The target is Immunity protein 22 from Hymenobacter.

Target sequence: MANYMQVNVAELSWEEVKEHIYTLDGSLPDTYVLDVNCDDWYMWVDFINTNYKVVFRYTNEQEHEKIDFAAVLECWNNVDAENWPLARIFVGDIQIRCFFLAEDIIDGDIDPREFKKPDDHLQLIHYLTSISKLLGKQVVVLSEGTRIEDNNRFNPEPLLTIQQGGIWTSEYWL

Starting nanobody, numbered sequentially along the chain: EVQLVESGGGLVQAGGSLRLSCVASGITDNMDSMAWYRQPPGNERDWVATIVDQVIFYADSVKGRFTVSRDNAKNTLYLQMNSLEPEDTATYYCWDFDNKIWGQGTLVTVSS

Modelled complex:
């Protein structure tokens, strides 16, 4: 079994971060907070609506400036594939899209093509760290198609892990 | 109503050192996510260093020469600049990620 060391992401140059974390291969990595409850969602929604520009919609014809969590709850209780919520969250010059995929996971994808300068990376780091502190939970960034196994083990290793004030990547990606 | 004020800039010879300060004032004590930027004369603002909680990121050009530290009791962010080069000449700004504000800047001039 391969044993991959964690690397403090701050030790990487921008060129290494761009090449290994924001790889331009057509895939969209996903940010996740796992094992969230309803209180976590209320805190997250309030935090996002207070601190970031948002474009929220659950139909193709209406956009809103704030996440309407009541609409999200209704969609989870009455599944309708044609009217599913989407939040685009603007974090500096990048955006994070939350699809509200499950009640126990706060999801968000990112687009490596938007990461053009160190500031873009640091804006994401600040966003993820803020969420981790807000909820007291780990935040991970996973390559597209990563399997989440028992005990929240990831295959392959996360691109980024935010936990307890630390910010890591895996040797696997380097 | 948070304000950031940089200080400590000045004229220094190449090889010298300076310590910059960024003092936050206002009701909020949140200095968890802060950065230093610099703007060389006639150029765009360049990123220098960022602190997020306990983790510190440096631009490649300043690694090993510059050190960021924070004194939460004084609401102050520091930038210790050693082995200064003429290319380090710039106005240095601090940035607060949470409050989304810039300081007014402090000028550093490094002579050859």
């Amino acid at each position: 079994m391969a044993n991959y060391m964690q690397v403090n992401v701050a030790e990487l140059s921008w060129e290494e971060v761009k090449e290994h974390i924001y790889t331009l291969d057509g895939s969209l990595p996903d940010t996740y907070v796992l094992d969230v409850n309803c209180d976590d969602w209320y805190m997250w929604v309030d935090f996002i609506n207070t601190n970031y520009k948002v474009v929220f919609r659950y139909t193709n014809e209406q956009e809103h400036e704030k996440i309407d969590f009541a609409a999200v709850l209704e969609c989870w209780n009455n599944v309708d594939a044609e009217n599913w919520p989407l939040a685009r969250i603007f974090v500096g010059d990048i955006q994070i899209r939350c699809f509200f995929l499950a009640e126990d996971i706060i999801d968000g994808d990112i687009d490596p093509r938007e990461f053009k300068k160190p500031d873009d990376h640091l804006q994401l780091i600040h966003y993820l760290t803020s969420i981790s502190k807000l909820l007291g939970k780990q935040v991970v960034v996973l390559s597209e198609g990563t399997r989440i196994e028992d005990n929240n083990r990831f295959n392959p290793e996360p691109l980024l892990t935010i936990q307890q004030g630390g910010i890591w990547t895996s040797e696997y990606w380097l | 109503e948070v304000q950031l004020v940089e200080s400590g800039g000045g004229l220094v010879q190449a090889g010298g050192s300076l310590r910059l300060s960024c003092v936050a004032s206002g009701i909020t004590d949140n200095m968890d996510s802060m950065a230093w930027y610099r703007q060389p004369p006639g150029n765009e603002r360049d990123w220098v260093a960022t602190i997020v909680d306990q983790v510190i990121f440096y631009a490649d050009s300043v690694k090993g020469r510059f050190t960021v530290s924070r004194d939460n009791a004084k609401n102050t962010l520091y930038l210790q600049m050693n082995s200064l080069e003429p290319e380090d000449t710039a106005t240095y700004y601090c940035w607060d990620f949470d409050n989304k504000i810039w300081g007014q800047g402090t000028l550093v001039t490094v002579s050859s």

All structures and outcomes here are computed predictions, and none has been measured.

The first step is F57→I in the binder's CDR2, where the phenylalanine rests against target V9, A10, L122, I125 and I167. Computed binding goes down sharply, and the model finds no reliable pose. Isoleucine is also hydrophobic, but probably lacks the reach and flat face to fill this patch. F57 stays.

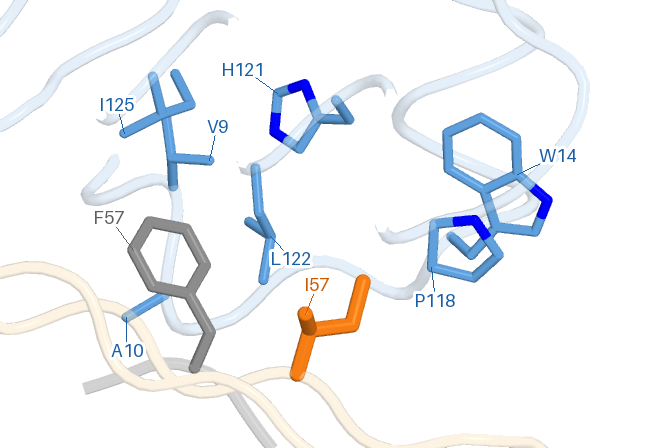
F57→I near target V9, A10, L122 and I125, with the old side chain gray, the new one orange and target residues blue. These views use one predicted model apiece and draw its polar contacts as dashes; the discussion ignores those that don't recur across predictions.

Next come I56→L and Y58→R, on either side of F57. I56 only grazes target A10, and Y58 makes no lasting contact. Computed binding goes up, and this becomes the running best. L56 still just brushes A10 and R58 holds no stable contact, so the interface does not explain the gain, and neither change can be credited alone.

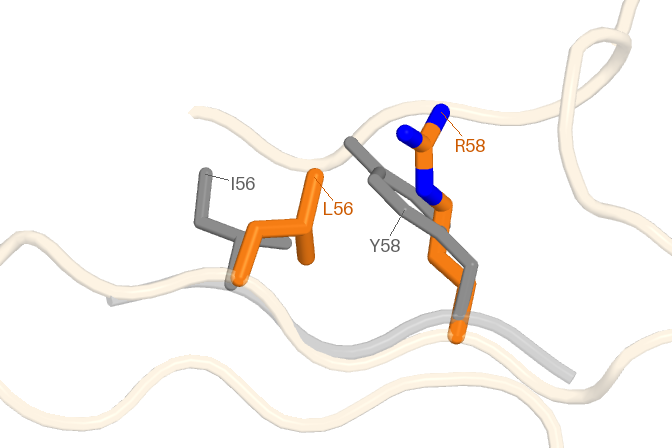
I56→L and Y58→R, with no target residue near enough to be drawn.

Step 3 pairs F57→W, in the hydrophobic patch, with D98→Q in CDR3, where the aspartate hydrogen-bonds to target H126. Computed binding goes down steeply, leaving no dependable pose. Tryptophan may be too bulky, or neutral glutamine a poorer partner for the histidine. Both changes are dropped.

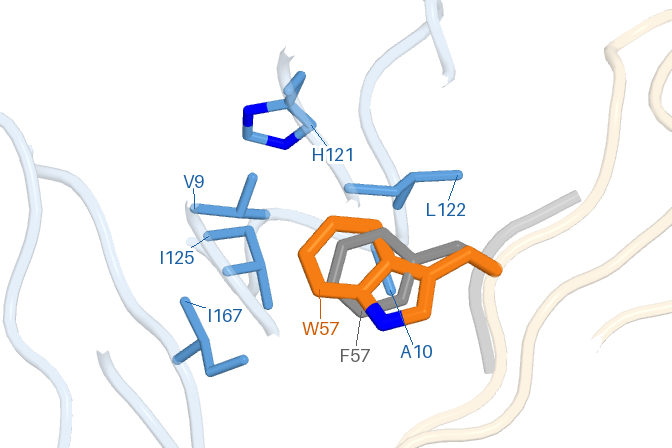
F57→W beside target V9, A10, L122, I125 and I167.

Step 4 combines V55→F and F57→M in CDR2. V55 leans on target I167, at the edge of the patch F57 covers. Again computed binding goes far down, and the pose is uncertain. A ring at 55 may not make up for losing the one at 57, and the running best stands.

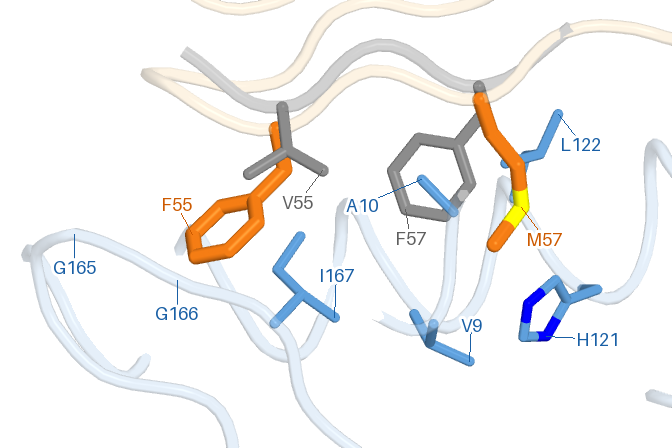
V55→F and F57→M, overlaid on the earlier design's pose, near target V9, A10, L122 and I167.

V52→I lengthens a CDR2 side chain that touches target T129 and I167. Computed binding goes up. I52 gives up I167 but lies against I125, H126 and T129, neighbours on one face of a target helix. The extra carbon plausibly improves the fit while keeping valine's branch near the backbone. I52 joins the running best.

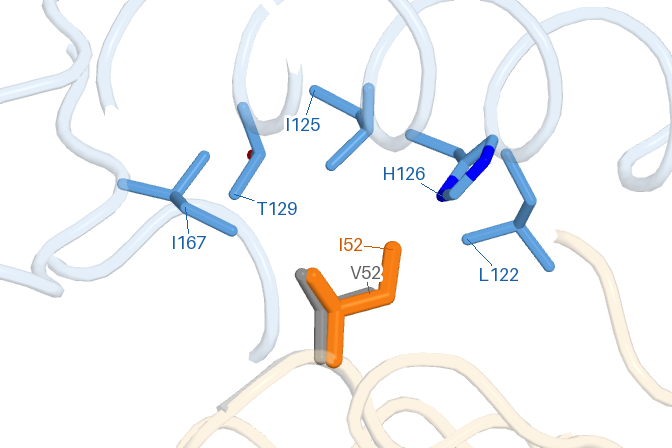
V52→I among target L122, I125, H126, T129 and I167.

Step 6 tries L56→W, where leucine skims target A10, with F97→V in CDR3, where the ring contacts target L122, Q123 and H126. Computed binding goes down by a wide margin. W56 still hardly reaches A10, and V97 touches only H126. Binder Y37 stops packing on target D119, and binder K100 loses its hydrogen bond to the target N51 backbone. The smaller residue at 97 is a plausible cause, though W56 may contribute. Neither is kept.

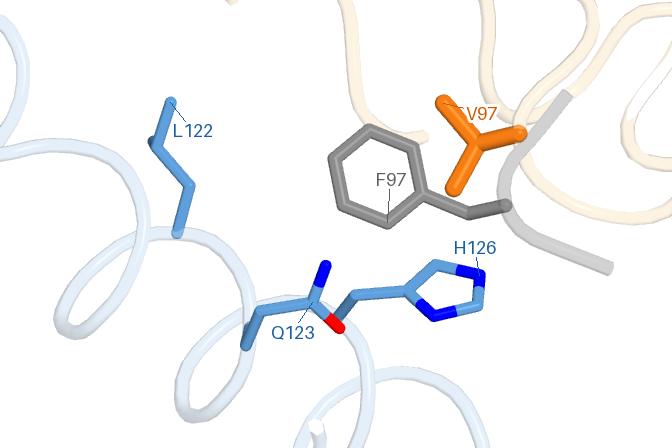
F97→V beside target L122, Q123 and H126.

S33→E and I52→Q follow. In CDR1, S33 touches and hydrogen-bonds to target H126, while I52 sits against I125, H126 and T129. Computed binding goes down heavily, with no trustworthy pose. Glutamate may crowd the serine's space, and glutamine puts a polar amide where a hydrocarbon fitted. Either could be responsible, and both are discarded.

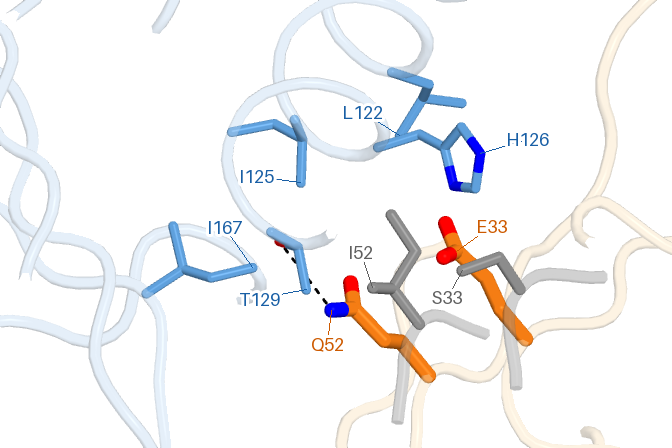
S33→E and I52→Q near target L122, I125, H126 and T129.

Step 8, D32→Q, removes the charge from a CDR1 residue that forms a salt bridge with target K133. Computed binding stays about level. Q32 hydrogen-bonds to the same lysine, suggesting that a neutral polar partner suffices here, perhaps because binder D53 also pairs with K133. The running best keeps D32.

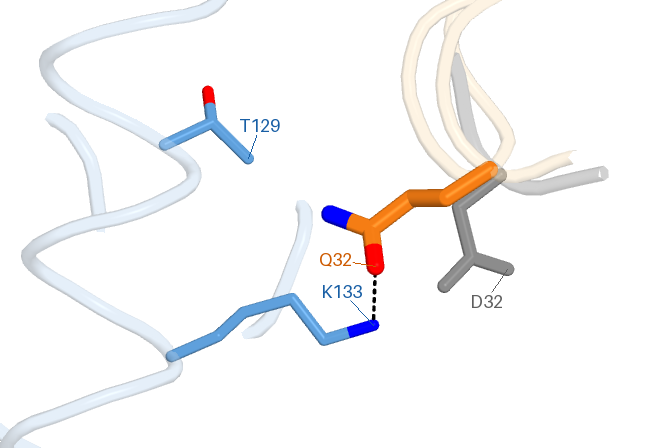
D32→Q beside target T129 and K133.

S33→I replaces the serine that hydrogen-bonds to target H126, this time as a lone change. Computed binding goes down sharply, and no pose is predicted with confidence. Isoleucine removes the hydroxyl and adds bulk. Since the glutamate variant also fared badly, the space may admit only a small residue. S33 remains.

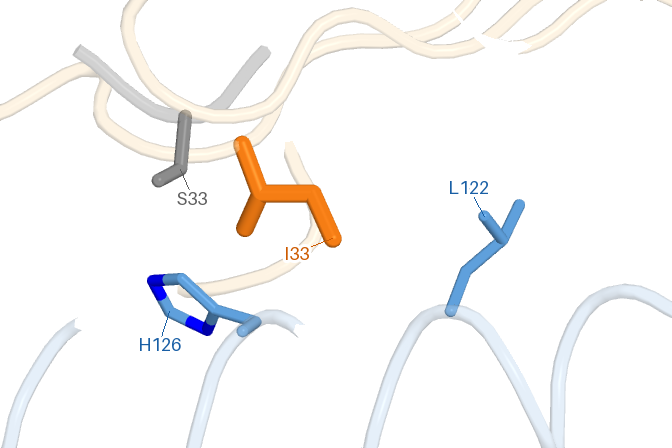
S33→I next to target L122 and H126.

I52→L moves the branch of the side chain lying on target I125, H126 and T129. Computed binding goes down. L52 keeps I125 and H126 but misses T129, and binder S33 loses its hydrogen bond to H126. The two side chains are the same size, so shape is the likely difference. I52 is retained.

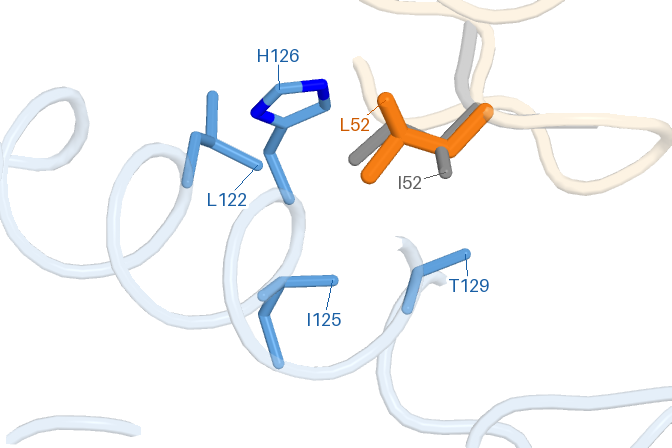
I52→L against target I125, H126 and T129.

Step 11 is V55→L, at the binder's contact with target I167. Here too computed binding goes down. L55 reaches G166 as well as I167, but binder F57 loses I167, and framework K63 loses its hydrogen bond to the target L12 backbone. The longer side chain seems to gain its contact at F57's expense, so valine stays.

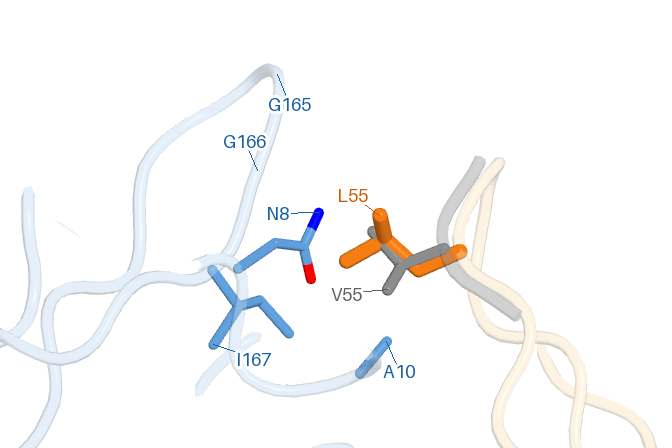
V55→L near target A10, G166 and I167.

F97→Y adds a hydroxyl to the CDR3 ring that meets target L122, Q123 and H126. Computed binding goes up, making this the running best. Y97 contacts only H126. Framework D60 gains a hydrogen bond to the target W14 backbone, while binder S33 loses its bond to H126. The binder may settle slightly differently, but the local contacts offer no clear reason for the gain.

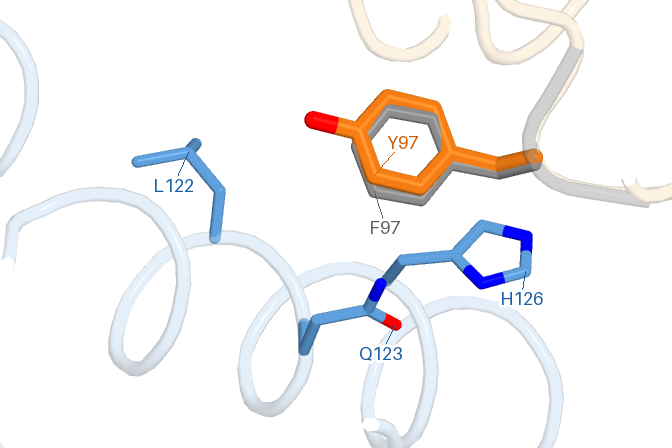
F97→Y beside target L122, Q123 and H126.

Y97→L then swaps the ring resting on target H126 for an aliphatic side chain. Computed binding goes down, and Y97 is kept. L97 still touches H126, so the contact alone is not enough. A flat ring may suit the histidine better, which would also fit the result with valine.

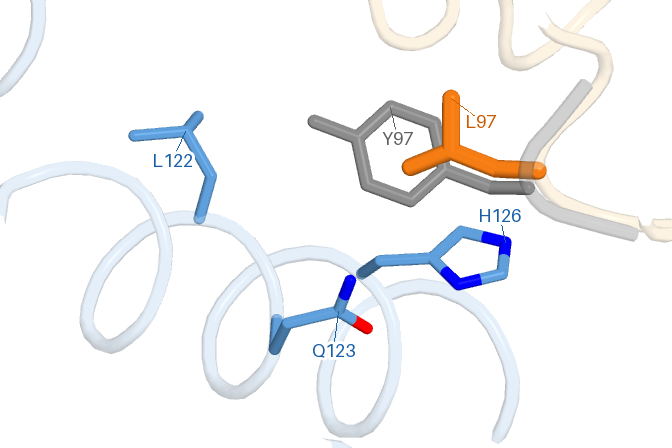
Y97→L near target L122, Q123 and H126.

Step 14 repeats V55→F and F57→M, now with I52 and Y97 in place. V55 contacts target I167, and F57 spans V9, A10, L122, I125 and I167. Computed binding goes down, though this time a pose forms. F55 takes over L122, I125 and I167, while M57 lies on W14 and L122. Binder Y37 stops packing on target D119, and binder D60 loses target S13 and W14. The relocated ring appears to replace F57 only in part, and the pair is set aside.

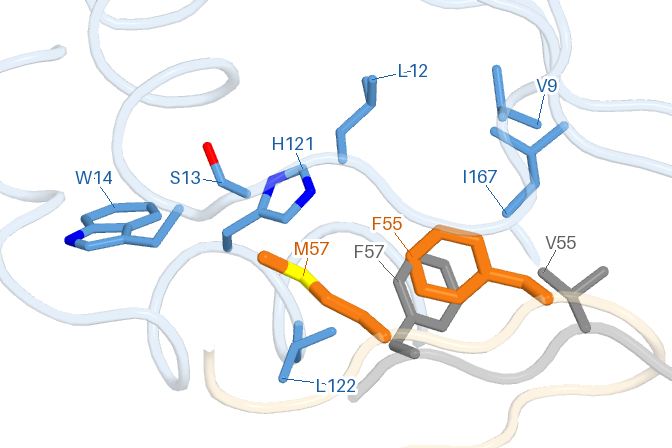
V55→F and F57→M among target V9, W14, L122 and I167.

Step 15 joins F57→M, in the same patch, to L56→I, at the faint contact with target A10. Computed binding goes down. I56 makes a backbone-to-backbone hydrogen bond with A10 and touches E11, while M57 meets W14, H121 and L122. Binder D53 and Q54 reach target G165, Q54 with a backbone hydrogen bond, but the same Y37 and D60 contacts disappear. The new bonds apparently do not repay these losses and the missing ring. The running best holds.

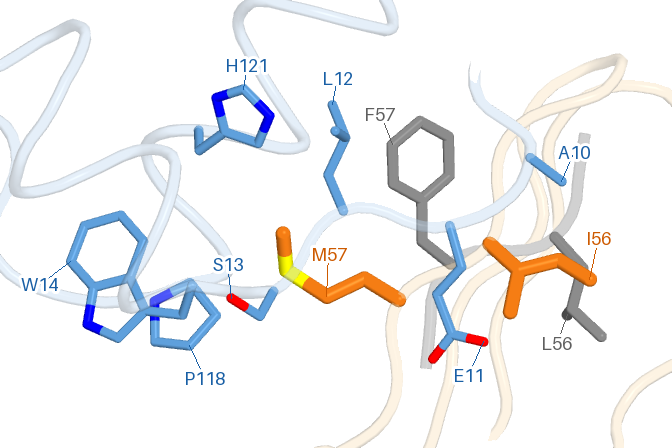
L56→I and F57→M near target A10, E11, W14 and H121.

L56→F and F57→G put a ring at the position grazing target A10 and remove the side chain covering the hydrophobic patch. Computed binding goes down a long way, and the pose shifts. F56 lies on A10 and E11, with a backbone hydrogen bond to A10, while G57 scarcely reaches E11 and L122. Binder R58 forms a salt bridge with target E11, binder W47 gains target D119, and binder I52 gains target L122. Yet those Y37 and D60 contacts are lost again. The emptied patch probably outweighs the additions, and neither change is kept.

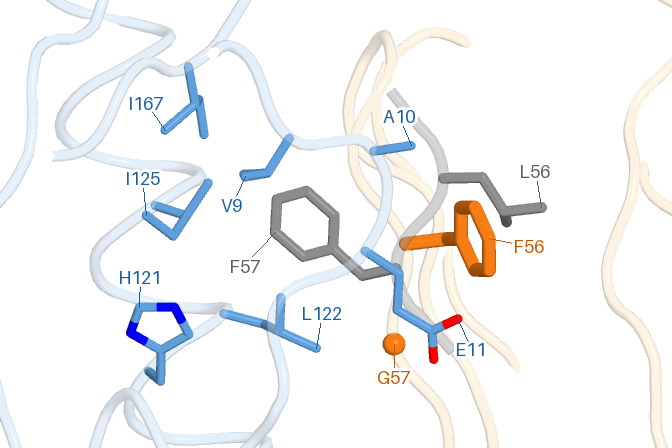
L56→F and F57→G near target V9, A10, E11, L122 and I125.

The best design overall comes from step 12 and carries V52→I, I56→L, Y58→R and F97→Y. Its computed binding is far above that of the start, and its interface is predicted with confidence.

Final sequence: EVQLVESGGGLVQAGGSLRLSCVASGITDNMDSMAWYRQPPGNERDWVATIIDQVLFRADSVKGRFTVSRDNAKNTLYLQMNSLEPEDTATYYCWDYDNKIWGQGTLVTVSS

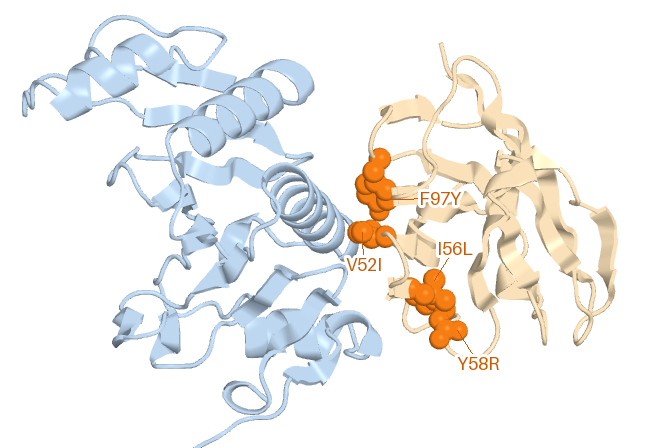
The final complex, with the target pale blue, the binder pale orange and side chains that differ from the start as orange spheres.

The predictions favor a binder that fits closely over the target helix bearing L122, I125, H126 and T129, and over the adjoining V9, A10 and I167. Phenylalanine at binder position 57 appears central, since every variant replacing it lowers computed binding. Around it, the predictions favor isoleucine at 52, compact valine at 55, small serine at 33 and an aromatic ring, preferably tyrosine, at 97. L56 and R58 help as a pair, for reasons the contacts leave open.

The favored design also keeps framework W47 and T50 on target L122, ringed by polar contacts. Binder D32 and D53 pair with target K133, Y37 with D119 and D98 with H126, while binder D60, K63 and K100 hydrogen-bond to the target backbone. Position 32 tolerates neutral glutamine. The predictions argue against bulk at 33, leucine at 52 or 55, an aliphatic residue at 97, and giving up the ring at 57 for new contacts at the rim.